The target is 2-amino-4-hydroxy-6-hydroxymethyldihydropteridine pyrophosphokinase from Bacteroidota.

Target sequence: MQVPKLQTLFLSLGSNLGNREENLNQAIQLIRQNISTNLSISNIYETEPWGNLNQAGFLNLILKIENSSFVPHDILEKIQKIENELGRVRVEKWGERCIDIDIIYYDDLIINDARLVIPHPFVQERKFVLVPLADVAPDWVHPILQKTTLQMLQDCPDNGWIKVYERL

Starting minibinder sequence: VSERQERVVELRWELFREAQAAKLRLAAEEGTEPPASFPRRLARAMIRNPIRSEAELERAMREARRSPRRFLERLFR

Modelled complex:
Amino acid sequence: MQVPKLQTLFLSLGSNLGNREENLNQAIQLIRQNISTNLSISNIYETEPWGNLNQAGFLNLILKIENSSFVPHDILEKIQKIENELGRVRVEKWGERCIDIDIIYYDDLIINDARLVIPHPFVQERKFVLVPLADVAPDWVHPILQKTTLQMLQDCPDNGWIKVYERL
Amino acid sequence: VSERQERVVELRWELFREAQAAKLRLAAEEGTEPPASFPRRLARAMIRNPIRSEAELERAMREARRSPRRFLERLFR
């Protein structure tokens, strides 16, 4: 009988609508209540808005959650519920939300089905993921690319600015 | 991790870049400002409408280059 592997979950949280910091704090509270209290939280970063520099940027952070007992699709359902609870935005036809929660990794699992892709397929291009991820997991190895977070950050083509918004 | 899985990841990344470039070109042609959220919305649309094989990704790449408005409309439904 094999010993169960420790299950470590990485979530990316982002907000660019409304009170961005409050949205992140509320999302973290709901994650503690519905997923796990065993969290490591990165610093909060502000990133260059894509496309038009006159738009508000995103605030971004990474949560590292250890000893998760949920199956991956349950995690997806829980984060979607949290996004909906916090995302009361009047302009529903655009699908915009005050909070975005994405699954980056779940241990070294590779999942590619109609509802869920893990690892997140674009992590290597996204400085707003890699920079805060390096706060909590600089040496974590991407199970497909076989690169650490720091290696991916060195190779990242994203030239946009990123700055610490709040040290946690 | 197989060479096939690595190739699929690379192709998704290439398609992701191409779709973003196409959106910027369309916005410029239309005189509009693309939303800062577009790359995050694009990533989610590509996850929810998964393209799993090298052949499908190469076809999607050709469509994105040839008919970018139609390609983006299909992804976002």

All structures and outcomes here are computed predictions, untested by experiment.

When introduced into this binder, P39I is predicted to impair binding. The proline, in the binder's second helix, rests against target W50. The variant cannot be placed reliably on the target, but the compact ring plausibly fits beside the indole better than a branched chain. The starting design remains the template, the best design so far and the base for further swaps.

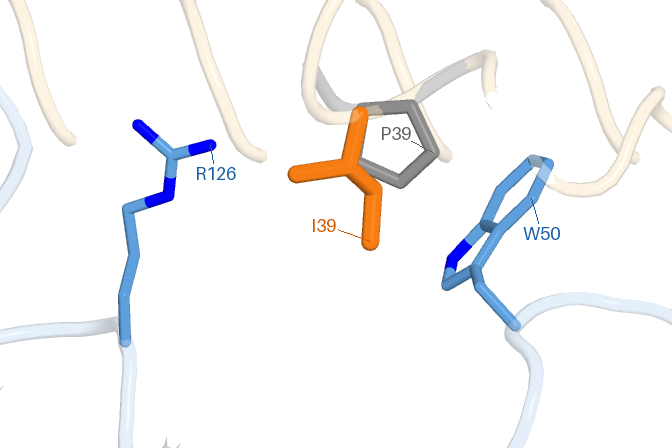
P39I overlaid on the template's pose near target W50 and R126, with the old side chain gray, the new one orange and target residues blue. Dashes in these pictures mark polar contacts in a single prediction; only those that persist from model to model count as bonds in the text.

R40Q/R44G is expected to weaken the complex. Binder R40 lies against target F58 and F128 and hydrogen-bonds to N60, while binder R44 forms salt bridges with target E83 and D102. No dependable pose emerges. Removing two positive charges may be costly near these carboxylates, though neither swap is tested alone.

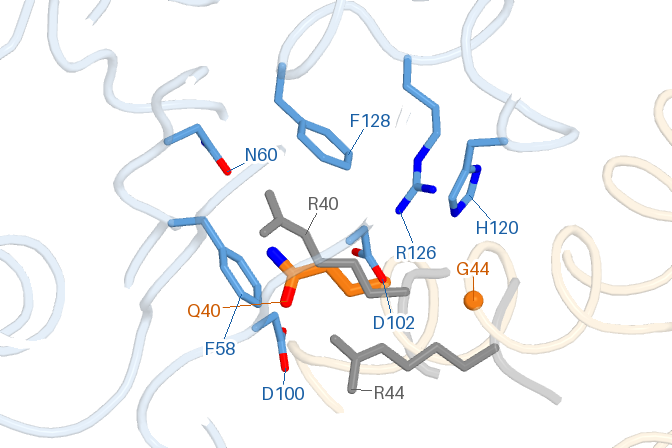
R40Q/R44G overlaid on the template's pose, with target F58, N60, D102 and F128.

As a result of I47G, predicted affinity decreases. In the template, this second-helix isoleucine nestles against target V117, H120 and P121. The variant's placement is uncertain, but glycine has no side chain and presumably leaves that patch uncovered.

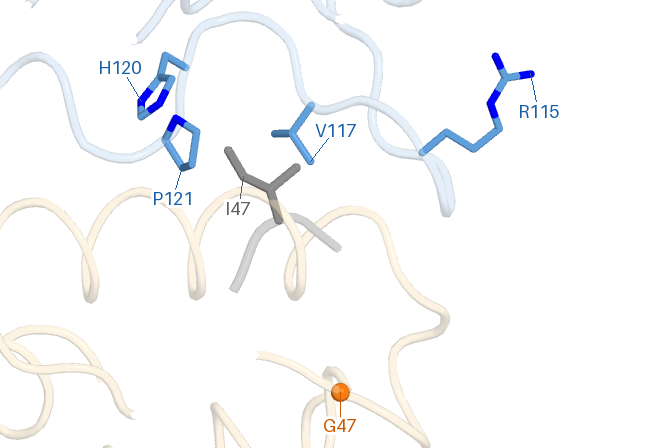
I47G overlaid on the template's pose, with target V117, H120 and P121.

In this binder, R40N/R44M/I47V reduces predicted binding. Asparagine lacks arginine's reach toward target F58 and F128, methionine cannot form salt bridges, and valine offers target V117 less surface. Without a trustworthy pose, the loss cannot be apportioned among them.

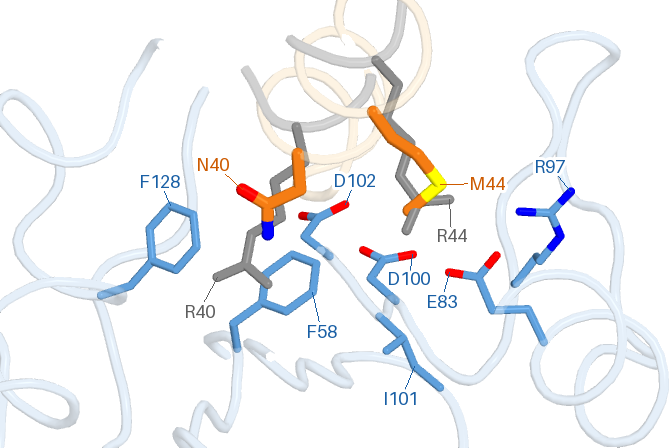
R40N and R44M among target F58, E83, D102 and F128.

Judged against the template, the F16Y/R41I/A43L variant's modelled hold on the target is looser. Binder F16, in the first helix, and A43, in the second, both contact target F122, whereas binder R41 only grazes target W94. Leucine might crowd a space suited to alanine, but the new contacts are unresolved and any of the swaps could be responsible.

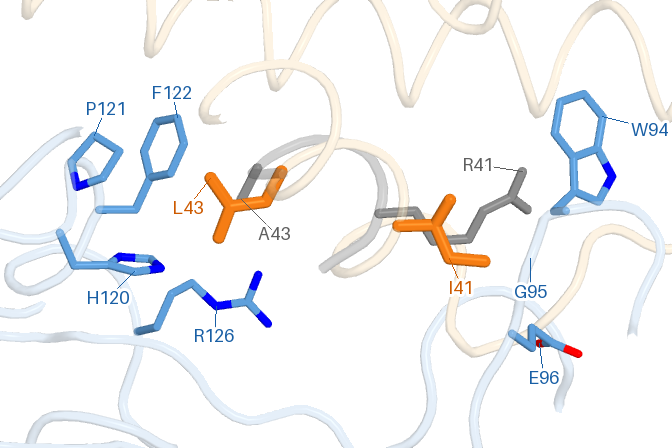
R41I and A43L near target W94, P121, F122 and R126.

Following R44L/R48Y, the modelled complex shows impaired binding. Both binder arginines sit near target R97, so replacing them could relieve repulsion. Leucine, however, cannot pair with target E83 and D102, a loss that may outweigh any relief. The variant has no settled pose to confirm this.

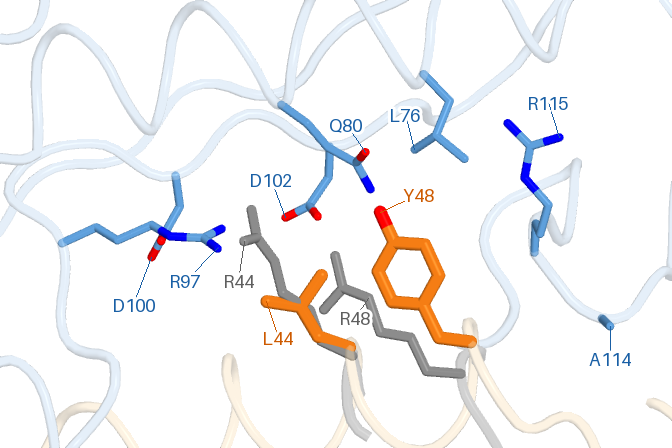
R44L/R48Y overlaid on the template's pose, with target Q80, R97, D102 and R115.

Introducing F16K/R44M impairs computed binding and leaves the binder's placement unclear. One swap puts a charge where an aromatic ring met target F122, and the other removes a charge from beside the target's acids. Either mismatch could explain the result.

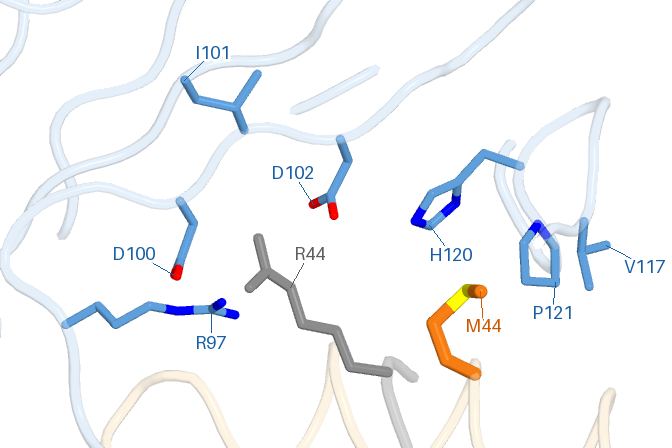
R44M near target R97, D100, I101 and D102.

V1A/L24M/R44W is expected to weaken the complex. In the template, the binder's terminal V1 touches target I144, and its first-helix L24 touches target W50. The new contacts cannot be trusted, but tryptophan, like glycine, methionine and leucine at binder position 44, lacks the charge for salt bridges.

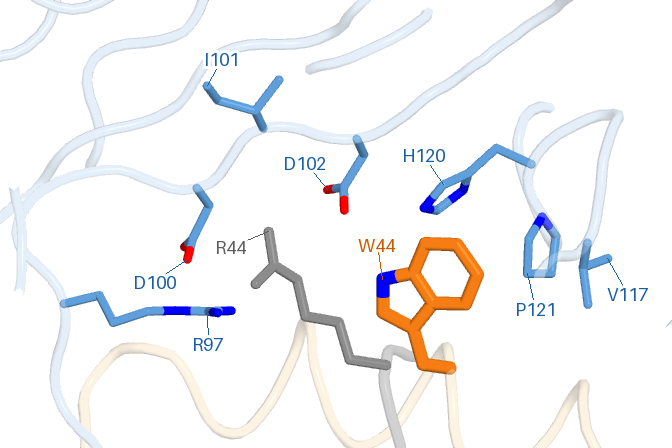
R44W near target R97, D100, D102 and H120.

With M46Q, predicted affinity decreases. This second-helix methionine is part of the binder's nonpolar cover over target F122. Glutamine is similar in length, so its polar amide is the likelier problem, although the variant yields no reliable pose.

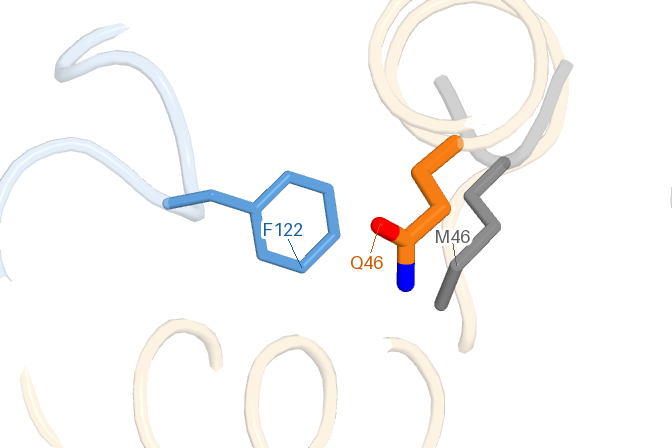
M46Q overlaid on the template's pose, beside target F122.

In this binder, F16I reduces computed binding. Isoleucine is still hydrophobic, but it replaces the flat ring that lay against target F122. Its own placement is uncertain, yet the result suggests that shape or reach matters here as well as hydrophobicity.

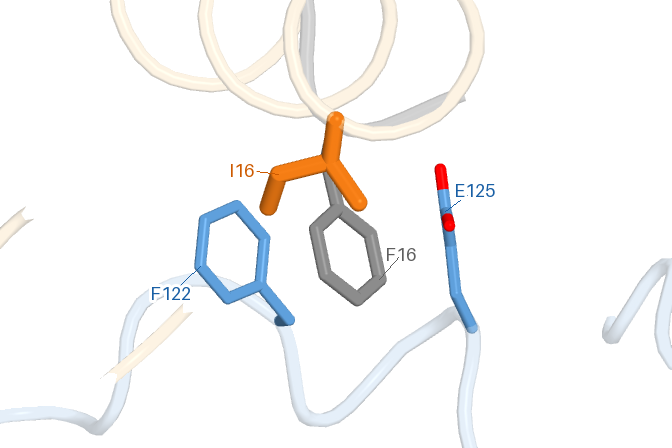
F16I overlaid on the template's pose, with target F122 and E125.

Compared with the template, the E6L/W13H/F16Y variant's predicted hold is far firmer. All three swaps lie in the first helix. Binder W13 leaned on target E125 and hydrogen-bonded to it. H13 keeps both interactions, adds packing against target F122 and Q124, and hydrogen-bonds to Q124 and the P121 backbone. Binder Y16 retains the ring contact with target F122 and gains a hydrogen bond to target R126, while binder position 6 only brushes target I144 before and after.

The richer polar network plausibly explains the gain, though no swap is isolated. F16Y also appeared in a weaker variant, so its companions evidently matter. This variant becomes the template.

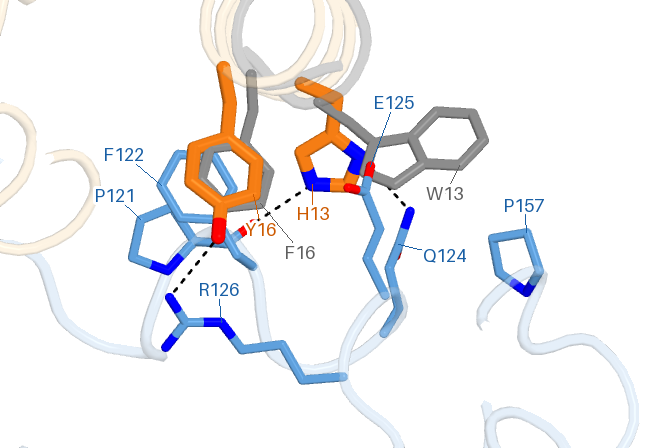
W13H and F16Y with target P121, F122, Q124, E125 and R126.

Following L24K/F38T/I47M, the complex shows greatly impaired predicted binding. Binder L24 and F38 meet target W50 from different helices, and binder I47 covers the patch around target V117. No reliable pose results. Lysine and threonine probably make poorer surroundings for the indole, and the flexible methionine may also contribute.

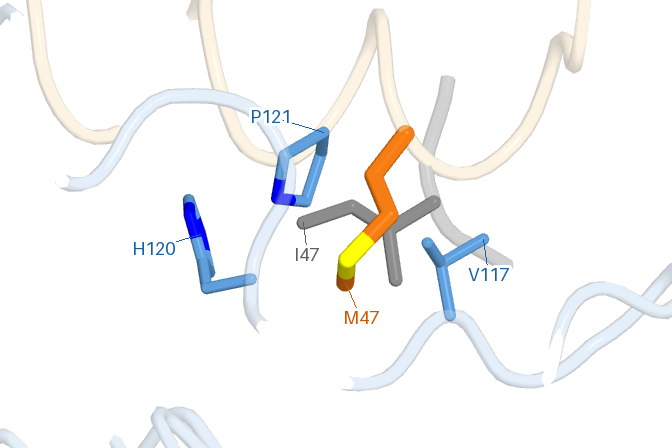
I47M beside target V117, H120 and P121.

When introduced into the template, S37D/R48S is predicted to impair binding. In the second helix, aspartate keeps the contact that serine made with target F58. Binder R48 only skimmed target Q80, A114 and R115, and S48 skims just A114. These small contact changes do not explain the loss.

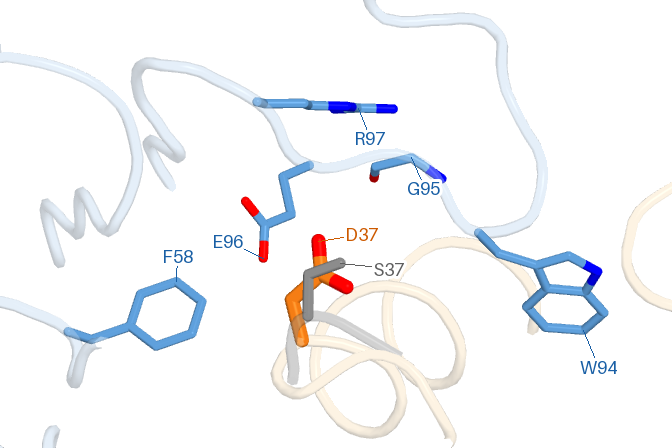
S37D near target F58, W94, E96 and R97.

F38M is expected to weaken the complex greatly. Methionine still meets target W50 and also reaches W94, while binder K23 gains contact with target W94 and binder R40 with target D100. The added contacts do not account for the outcome. Perhaps the rigid phenyl ring shapes the site around W50 in a way that a flexible chain cannot.

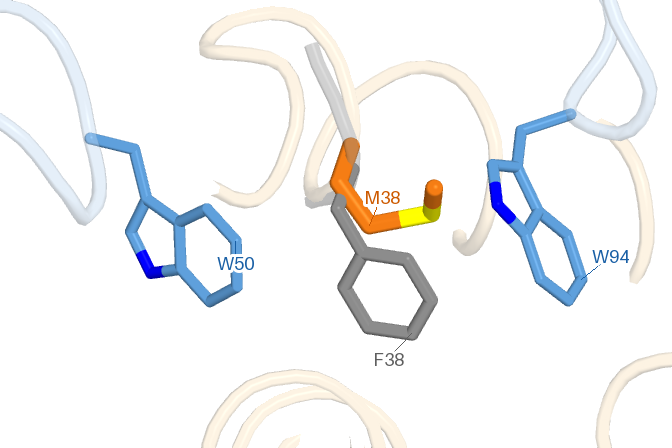
F38M with target W50 and W94.

As a result of Q5Y/Q20S/P35S, computed affinity falls sharply. Binder Q5 and the loop residue P35 make only glancing contacts, but Q20, in the first helix, both lies against target W50 and hydrogen-bonds to it. Serine may be too short for that role, and losing proline may loosen the loop. With the pose uncertain, both ideas remain conjecture.

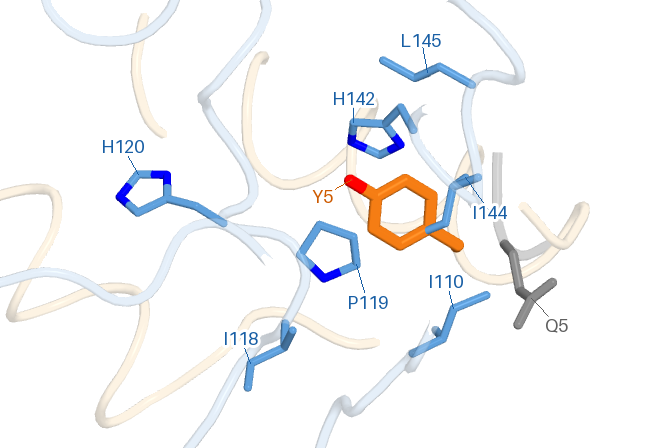
Q5Y overlaid on the template's pose, near target I110, I144 and L145.

In this binder, R12M/L24F/P50Y reduces predicted binding. Binder M12 adds target P121 to the existing F122 contact, binder F24 adds target G51 to W50, and binder Y50 settles on target A114, which proline hardly reached. Meanwhile binder H13 loses its contact with target F122 and its bond to the P121 backbone, and binder Q20 loses its bond to target W50. The extra packing seems not to repay these losses.

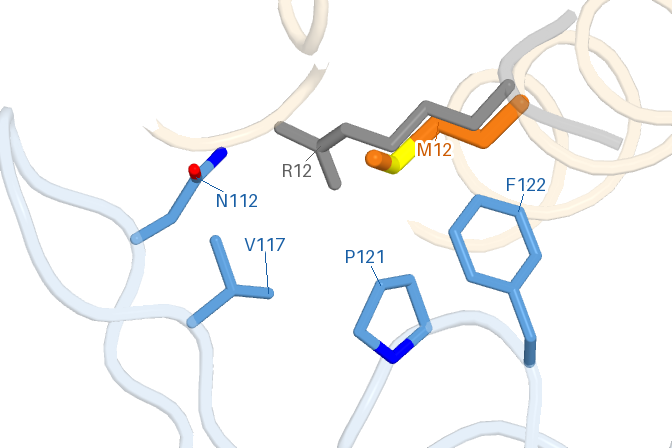
R12M with target N112, V117, P121 and F122.

Judged against the template, the H13L/R52K variant's modelled hold is firmer. Leucine gives up histidine's hydrogen bonds but stays against target F122 and E125, suggesting that those bonds are dispensable when packing is kept. In the loop after the second helix, binder R52 rested on target D113, whereas K52 hydrogen-bonds to the target N112 backbone. Binder P34 also gains contact with target G51. Neither swap can be credited alone, and both enter the template.

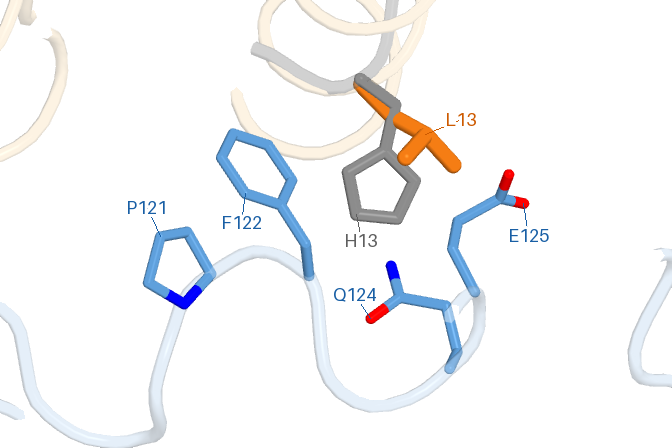
H13L with target P121, F122, Q124 and E125.

Following N49S, the complex shows improved predicted binding. This loop asparagine had no persistent target contact, and serine merely grazes target A114, so the effect is probably indirect. Binder R12 gains packing against target V117 and P121, and the binder K52 backbone bonds to target N112. Binder F38 and R41 lose contact with target W94, as binder I47 does with target H120. The smaller residue may let the loop settle differently, and the swap is kept.

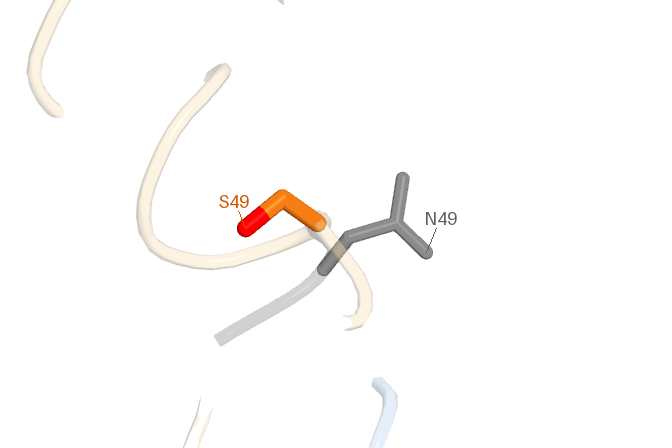
N49S, with no target residue close enough to be drawn.

The best design carries E6L/W13L/F16Y/N49S/R52K and is predicted to bind far better than the start, with a confidently modelled interface.

Final sequence: VSERQLRVVELRLELYREAQAAKLRLAAEEGTEPPASFPRRLARAMIRSPIKSEAELERAMREARRSPRRFLERLFR

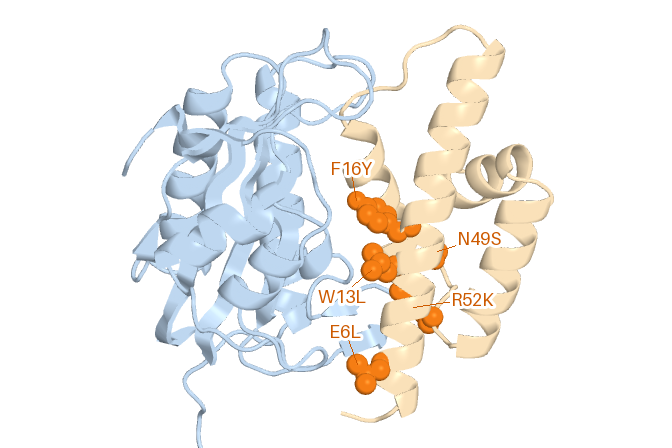
The final complex, with the target pale blue, the binder pale orange and side chains that differ from the start as orange spheres.

The predictions favor a binder that encloses two target aromatics, W50 and F122. Around W50, they favor the binder's aromatic F38 and compact P39, supported by nonpolar L24 and hydrogen-bonding Q20. Around F122, they favor nonpolar M46 and a ring at binder position 16, where tyrosine also bonds to target R126. The best design completes this site with L13 and a small A43.

Elsewhere, the favored designs keep hydrophobic I47 against target V117 and P121, R40 across target F58 and F128, and R44 paired with target E83, D100 and D102, although the arginines are only ever replaced alongside other swaps. In the following binder loop, serine is favored at 49, with K52 bonding to target N112 and D113.

The predictions argue against removing the binder's side chain at 47, making 46 polar, or trading the rings at 16, 38 and 39 for open chains. Less directly, they argue against neutralizing 44 or adding bulk at the expense of the existing fit around target W50 and F122.